The target is an XRE family DNA-binding transcriptional regulator from Paenibacillaceae.

Target sequence: MLIWMLRSLMADRGIWSGAELARLLEERAGYRLSAPSISALLTQQPRQMKADTLDALCTALDCTPGELWRHTPRGQAEGA

Starting antibody Fv, numbered sequentially along each chain: VH: QVQLQQSDAELVKPGASVKISCKASGYRFTFIIMHWVKQKPEQGLEWIGYINIGNGDTKYNEKFKGKATLTADKSSSTAYMQLNSLTSEDSAVYFCKMGSSPYWGQGTTLTVSS VL: DIVMTQSQKFMSTSLGNRVSVTCKASQNIGYGVAWFQQKPGQSPKTLIYSAFILYSGVPDRFTGSGSGTDFTLTINNVQSEDLAEYFCQQYLRPPLTFGGGTKLEIK

Backbone model:
């Protein structure tokens, strides 16, 4: 099971809005996402994403892909 | 491993100011968000605000604006909280806490007594 | 401000039992809840973040569940060292706010 950790990572870094995330993506990764794309990332777990988007998010948030997409073995992490 | 060391307990008179420190070690550099939390005996926890140690950005609970001033010294990895115009209502244990990590400081007890 | 309500102020149980501590948010906060434990005379420890994710070193008898507005911390096989006060906290939107706490007593 993959768990989307974006909002938790943002909160840990004092980032509270899509506008703040968008600014950080541009400033740190040179990467632009539309406001609707940012909103989707904040409100939903993505079913797919481009490698460039994953790279830009990790760069902007100073995190690893595994911190952003937490992998939890089924049955084991939920109460095993 | 992250470690948070707070300054010693303070006994102060009403109307005074106090400055409590929280030194962080063993952390990643880029995003050091240090929260401050107030706990009174038999009462709940109140979030005071945070400071980003790296760039000095702050956010305050409106309840504590004017009461608390958050600063940081990036070179020593130390966050500070100054409490002004102290009254008996400010007597509490004050904790620093790093971001969403599990690490809390040991607490600093403030006693405001005439 | 988002109000976090823990309706149970006190709970009493016996060793080995299962207990559940509940927390309700005044508005939808997704998974933006942390749970922490404070033993008498000690600093708090954060047990759970994102409603259900345990920090490393937290016993797996602790589980978290819920999303949106209703959240639960469950302690299976309660041990004597679980004597503590348990708080929920929302961290989705400033100001960050805490539940009023639930004191767990062990007979």
């Amino acid at each position: 099971m993959l768990i989307w950790m974006l909002r938790s990572l943002m909160a840990d870094r004092g980032i509270w809005s899509g506008a703040e995330l968008a600014r950080l993506l541009e400033e740190r990764a040179g990467y632009r996402l539309s406001a609707p794309s940012i909103s989707a990332l904040l409100t939903q777990q993505p079913r797919q994403m481009k490698a460039d988007t994953l790279d830009a998010l990790c760069t902007a948030l100073d995190c690893t892909p595994g911190e952003l997409w937490r992998h939890t073995p089924r049955g084991q992490a939920e109460g095993a | 491993q992250v470690q948070l060391q707070q300054s010693d307990a303070e006994l102060v008179k009403p109307g005074a100011s106090v400055k409590i420190s929280c030194k962080a070690s063993g952390y990643r550099f880029t995003f050091i968000i240090m929260h401050w939390v107030k706990q009174k005996p038999e009462q709940g926890l109140e979030w005071i605000g945070y400071i980003n140690i790296g760039n000095g950005d702050t956010k305050y609970n409106e309840k504590f604006k004017g009461k608390a001033t958050l600063t940081a010294d990036k070179s020593s990895s130390t966050a500070y909280m100054q409490l002004n115009s102290l009254t008996s209502e400010d007597s509490a244990v004050y904790f620093c806490k790093m971001g969403s990590s599990p690490y809390w400081g040991q607490g600093t007890t403030l006693t405001v007594s005439s | 401000d988002i109000v976090m309500t823990q309706s149970q102020k006190f709970m009493s149980t016996s060793l080995g039992n299962r207990v559940s501590v509940t927390c309700k948010a005044s508005q939808n906060i997704g998974y933006g809840v942390a749970w922490f434990q404070q033993k008498p005379g000690q600093s708090p420890k954060t047990l759970i973040y994102s409603a259900f994710i345990l920090y490393s070193g937290v016993p797996d008898r602790f589980t978290g569940s819920g999303s949106g507005t209703d959240f639960t911390l469950t302690i299976n096989n309660v041990q004597s060292e679980d004597l503590a006060e348990y708080f929920c906290q929302q961290y989705l939107r400033p100001p960050l706010t805490f539940g009023g706490g639930t004191k767990l007593e062990i007979k």

All structures and binding effects described here are computed predictions, not measurements.

## Mutant 1: VH F31T, VL P94S

VH Phe31, in CDR-H1, packs against target Arg13, Arg28, Leu61 and Asp62, while VL Pro94, in CDR-L3, rests on target Trp16. With both replaced, the modelled interface deteriorates sharply. The antibody can no longer be placed with confidence. Small polar side chains probably supply too little packing surface, though either mutation could be responsible.

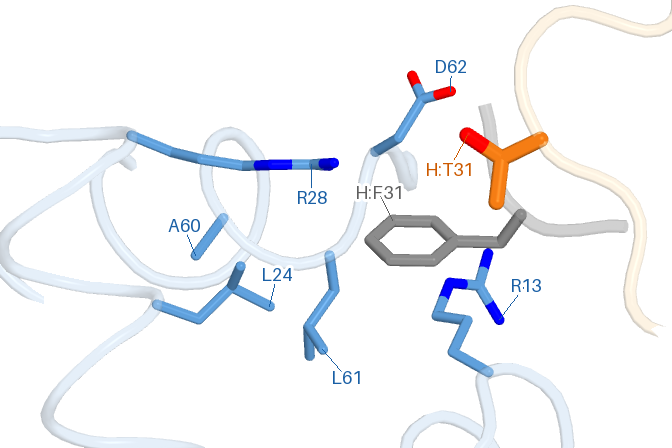
VH F31T laid onto the parent's pose near target Arg13, Arg28, Leu61 and Asp62, with the old side chain gray, the new one orange and target residues blue. The close-ups each come from a single predicted structure, whose polar contacts are dashed; the text follows the consensus of the predictions, so the two can differ.

## Mutant 2: VL G32L

VL Gly32, in CDR-L1, makes no stable contact with the target. Predicted affinity increases with leucine, and this mutant becomes the parent. Leu32 packs against target Arg7 and Ser8, probably filling space that glycine leaves empty. The VH Thr30 backbone also gains a hydrogen bond to target Asp62, while VH Ser100 and VL Leu92 lose some packing.

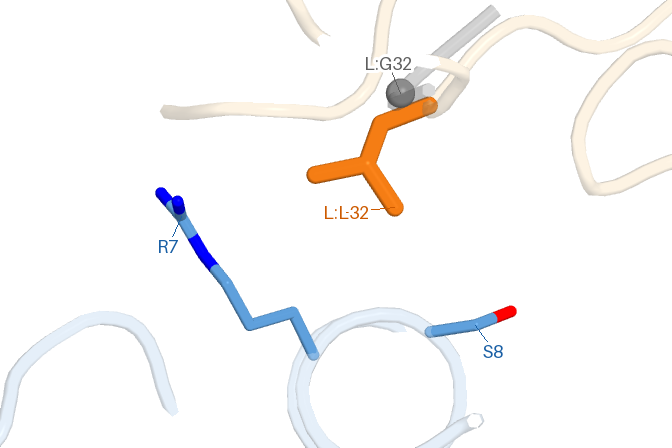
VL G32L beside target Arg7 and Ser8.

## Mutant 3: VH I33L, VL G30L

VH Ile33 packs on target Arg13, whereas VL Gly30 has no steady partner. The pair outperforms the parent in silico and is carried forward. Leu33 covers target Asp12 as well as Arg13, and Leu30 grazes target Arg7 and Leu42. The pose shifts, costing VH Thr30 and Phe31 some contacts. Leucine's different branching may suit position 33, but the two contributions cannot be separated.

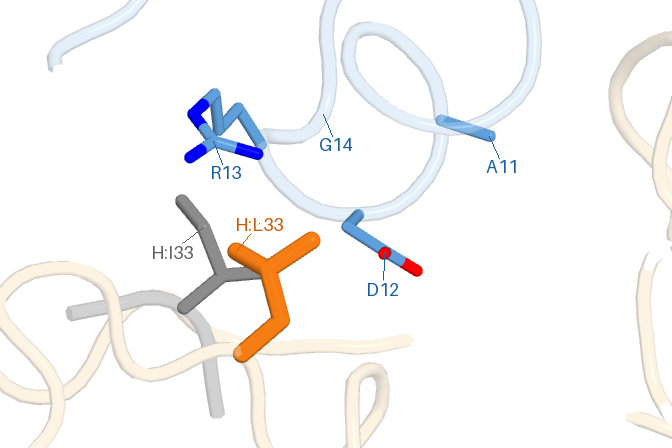
VH I33L with target Ala11, Asp12, Arg13 and Gly14.

## Mutant 4: VH F31Y, VL Y31F

VH Phe31 lies against target Arg13, and VL Tyr31 hydrogen-bonds to the backbone of target Trp4. Predicted affinity is essentially unchanged, so the parent stays. The new VH tyrosine still packs on Arg13, while the VL phenylalanine, lacking a hydroxyl, only brushes Trp4. That hydrogen bond appears to be worth little.

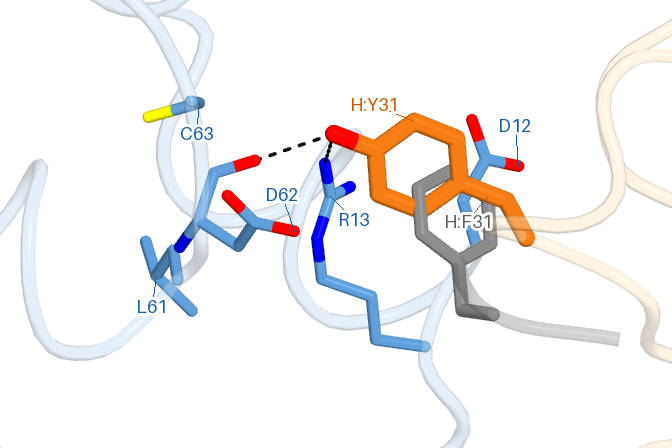
VH F31Y near target Asp12, Arg13, Leu61 and Asp62.

## Mutant 5: VH S100A, VL L32V

VH Ser100, in CDR-H3, only skims target Asp12; VL Leu32 packs on target Arg7 and Ser8. The combination is predicted to be harmless but brings no gain, and is not kept. Ala100 remains marginal, and the shorter Val32 scarcely reaches Arg7. VL Tyr91 gains a hydrogen bond to Ser8 and VL Leu92 packs on Arg7, which may compensate.

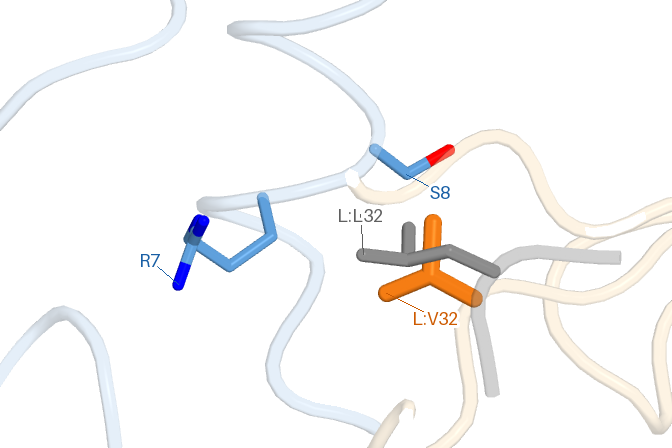
VL L32V beside target Arg7 and Ser8.

## Mutant 6: VH T30Y, VH L33D

VH Thr30 hydrogen-bonds to target Asp62, and VH Leu33 covers target Asp12 and Arg13. Predicted affinity decreases greatly, and the parent is retained. Tyr30 finds no lasting partner, while Asp33 trades its packing for a hydrogen bond to the target Gly14 backbone. Losing the Asp62 bond and bringing a negative charge near Asp12 are both plausible causes.

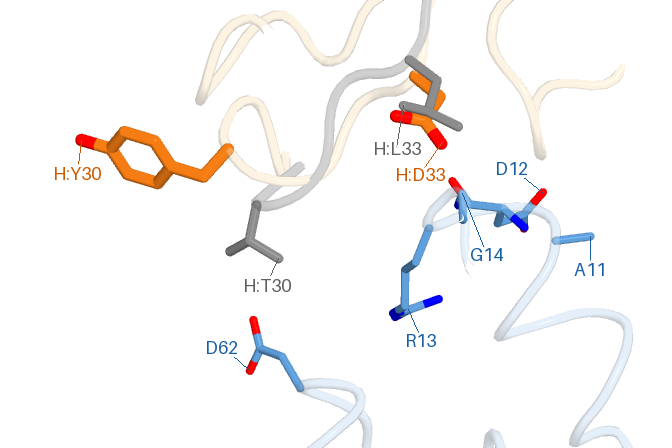
VH L33D and T30Y with target Asp12, Arg13, Gly14 and Asp62.

## Mutant 7: VH Y50T, VL P94L

Both original residues pack on target Trp16, and VH Tyr50, in CDR-H2, also hydrogen-bonds to it. This mutant underperforms in silico and is set aside. Leu94 still touches the tryptophan, but Thr50 loses contact, and the packing of VH Phe31 and Leu33 rearranges. Threonine is probably too short to replace tyrosine, although the loss of proline may also matter.

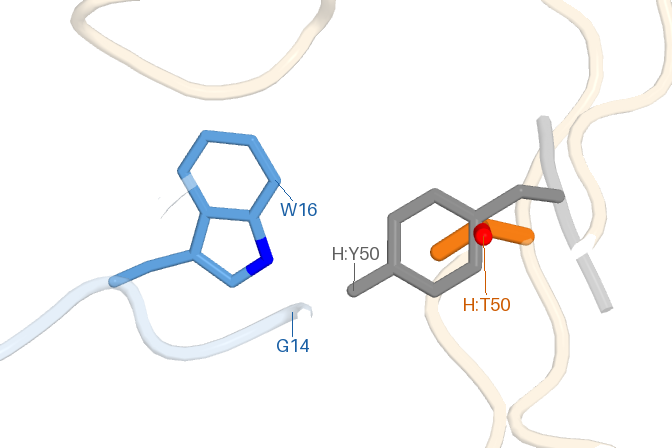
VH Y50T near target Gly14 and Trp16.

## Mutant 8: VH F31Y, VL P94K

In the parent, VH Phe31 contacts target Arg13 and VL Pro94 contacts target Trp16. The modelled interface deteriorates, and neither mutation is kept. Yet Tyr31 adds packing on target Asp12 and a hydrogen bond to Arg13, and Lys94 still meets Trp16, so the contacts do not explain the loss. Since F31Y was tolerated in mutant 4, suspicion falls on exchanging a rigid proline for a flexible, charged lysine.

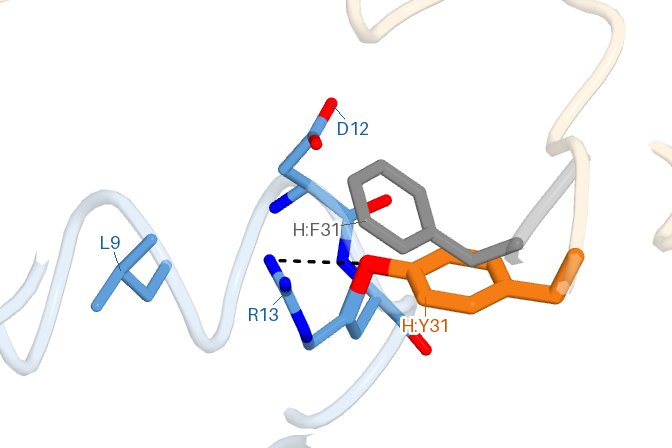
VH F31Y with target Leu9, Asp12 and Arg13.

## Mutant 9: VL Y31A, VL L54S

VL Tyr31 hydrogen-bonds to the target Trp4 backbone, while VL Leu54, in CDR-L2, does not engage the target. Together the mutations are predicted to be helpful, giving a new parent. Neither new residue makes a stable contact, but VL Tyr91 gains a hydrogen bond to target Ser8 as VL Leu32 loses its packing there. Removing the bulky ring may let the loops settle differently. The same Tyr91 bond appeared in mutants 5 and 8 without an overall gain, so the cause remains uncertain.

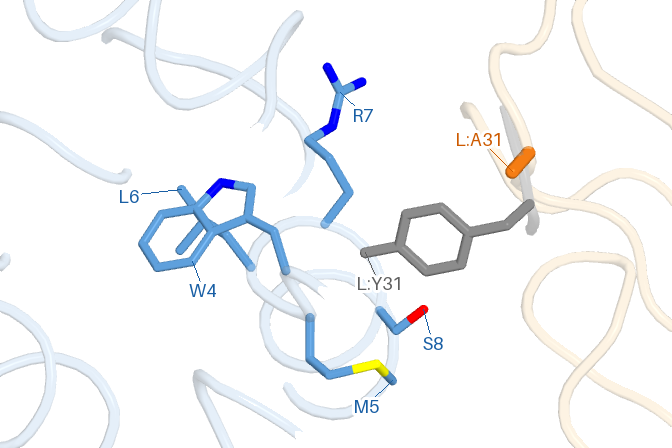
VL Y31A near target Trp4 through Ser8.

## Mutant 10: VH F31I

VH Phe31 now packs on target Arg13 and Asp62. With isoleucine, predicted affinity holds steady, and the parent stays. Ile31 keeps only a glancing contact with Asp62, which suggests that the aromatic ring contributes little in this parent.

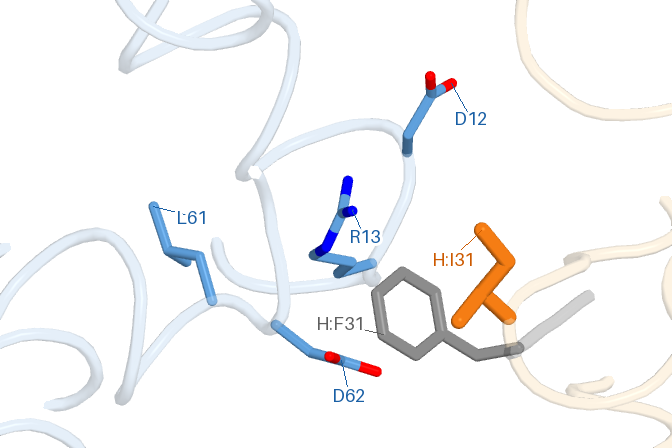
VH F31I near target Asp12, Arg13, Leu61 and Asp62.

## Mutant 11: VH S100A, VL F52V

VH Ser100 lies at the edge of contact with target Asp12, and VL Phe52 packs on target Ile3. The mutant performs on a par with the parent in silico and is not adopted. Ala100 now packs on Asp12, while Val52 hardly reaches Ile3. Either both changes are minor or they offset each other.

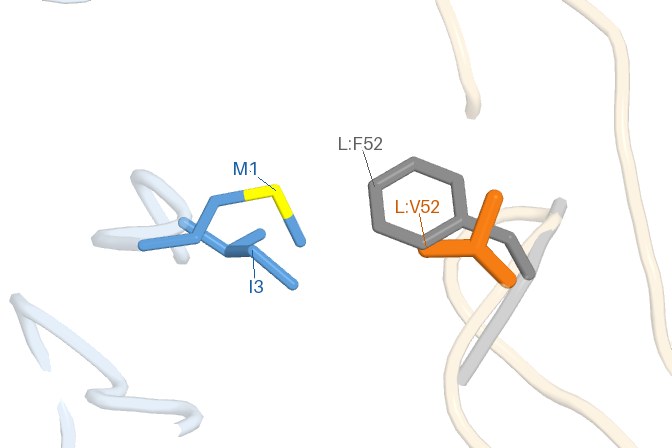
VL F52V beside target Met1 and Ile3.

## Mutant 12: VH F31I, VL L96F

VH Phe31 rests on target Arg13 and Asp62, and VL Leu96, in CDR-L3, on target Trp16. The pair is predicted to be very harmful, so the parent stands. Ile31 has no steady contact, while Phe96 still packs on Trp16. Because F31I alone was neutral in this same parent, L96F is the likely cause. Its larger, rigid ring may crowd the space around the tryptophan.

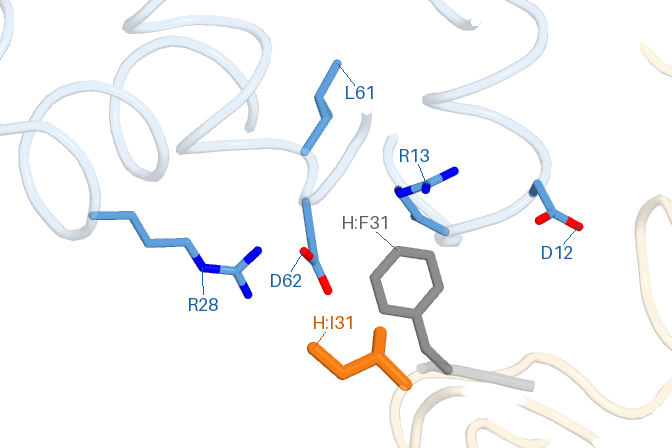
VH F31I near target Arg13, Arg28, Leu61 and Asp62.

## Mutant 13: VL Y55A, VL L96F

VL Tyr55, in CDR-L2, makes no regular target contact, whereas VL Leu96 packs on target Trp16. Predicted affinity decreases steeply, and the mutant is dropped. Ala55 also stays clear of the target, and Phe96 again meets Trp16. A second large loss with L96F strengthens the case that this site needs a particular shape, though Y55A could contribute indirectly.

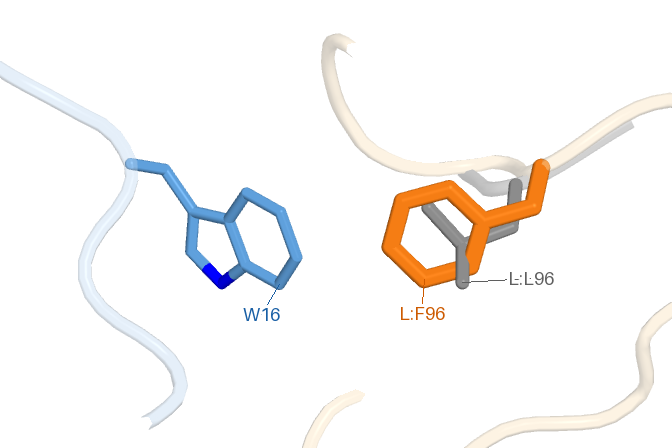
VL L96F beside target Trp16.

## Mutant 14: VH F31I, VH I32P

VH Phe31 touches target Arg13 and Asp62, while neighboring VH Ile32 has no consistent partner. The modelled interface is about as good as before, and the parent remains. Neither new residue holds a target contact. This stretch of CDR-H1 appears to tolerate both the loss of the ring and proline's backbone constraint.

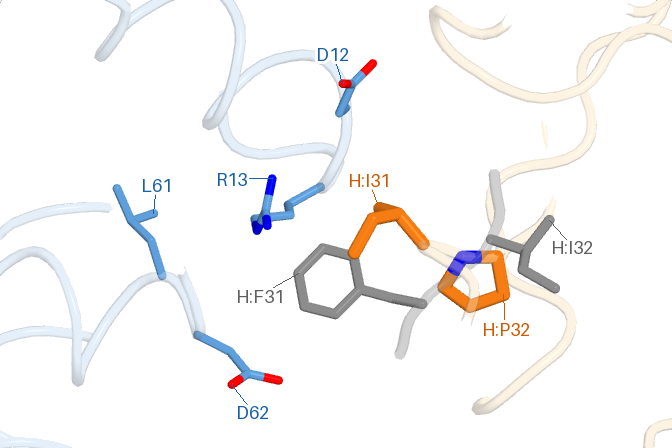
VH F31I and I32P near target Asp12, Arg13, Leu61 and Asp62.

## Mutant 15: VH S100A

VH Ser100 makes only faint contact with target Asp12. Alanine alone is predicted to be harmless, with no advantage over the parent. It touches Asp12 just as lightly, implying that the serine hydroxyl adds little, in keeping with mutants 5 and 11.

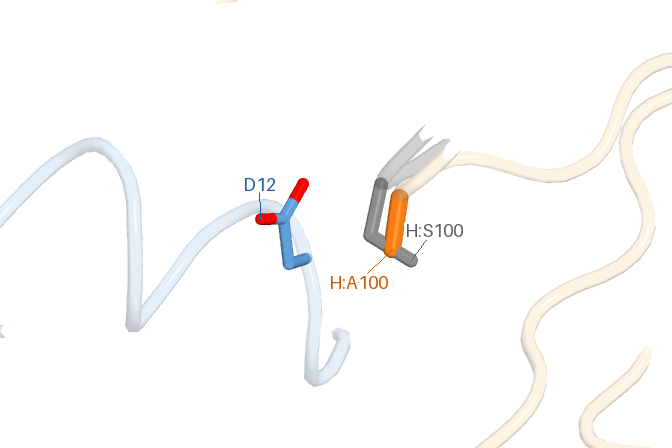
VH S100A beside target Asp12.

## The final design and what the target favors

The best design is mutant 9, which carries VH I33L and VL G30L, Y31A, G32L and L54S. It far outperforms the starting antibody in silico, and its interface is predicted with confidence.

Final sequence: VH: QVQLQQSDAELVKPGASVKISCKASGYRFTFILMHWVKQKPEQGLEWIGYINIGNGDTKYNEKFKGKATLTADKSSSTAYMQLNSLTSEDSAVYFCKMGSSPYWGQGTTLTVSS VL: DIVMTQSQKFMSTSLGNRVSVTCKASQNILALVAWFQQKPGQSPKTLIYSAFISYSGVPDRFTGSGSGTDFTLTINNVQSEDLAEYFCQQYLRPPLTFGGGTKLEIK

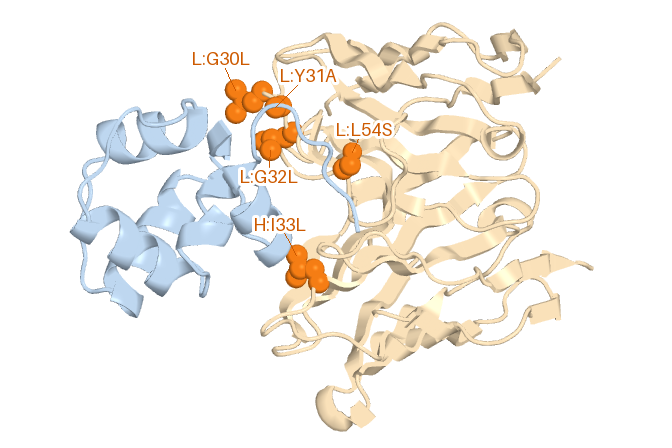
The whole final complex, with the target pale blue, the antibody pale orange and side chains that differ from the start as orange spheres.

The predictions favor preserving the cluster around target Trp16: tyrosine at VH 50 for packing and a hydrogen bond, proline at VL 94 and leucine at VL 96. Every mutant that altered this cluster fared worse, although each carried two mutations. The evidence is strongest against phenylalanine at VL 96.

Along the target helix from Arg7 to Arg13, the predictions favor medium-sized aliphatic side chains. Leucine at VL 32 packs on Arg7 and is the only individually demonstrated gain over the original glycine, while leucine at VH 33 covers Asp12 and Arg13. Polar contacts accompany this packing: VL Ser50 and Tyr91 hydrogen-bond to target Ser8, and VH Thr30 to target Asp62. Introducing aspartate at VH 33 together with tyrosine at VH 30 is strongly disfavored.

VL Tyr49, Phe52 and Ile53 cover the target's strand edge around Ile3, Met5 and Arg70, where position 52 appears to accept a smaller hydrophobic residue. VH 31 tolerates phenylalanine, tyrosine or isoleucine, and VH 100 serine or alanine. The best design also has alanine at VL 31 and serine at VL 54, neither touching the target, so predicted affinity here seems to depend more on overall fit than on adding contacts.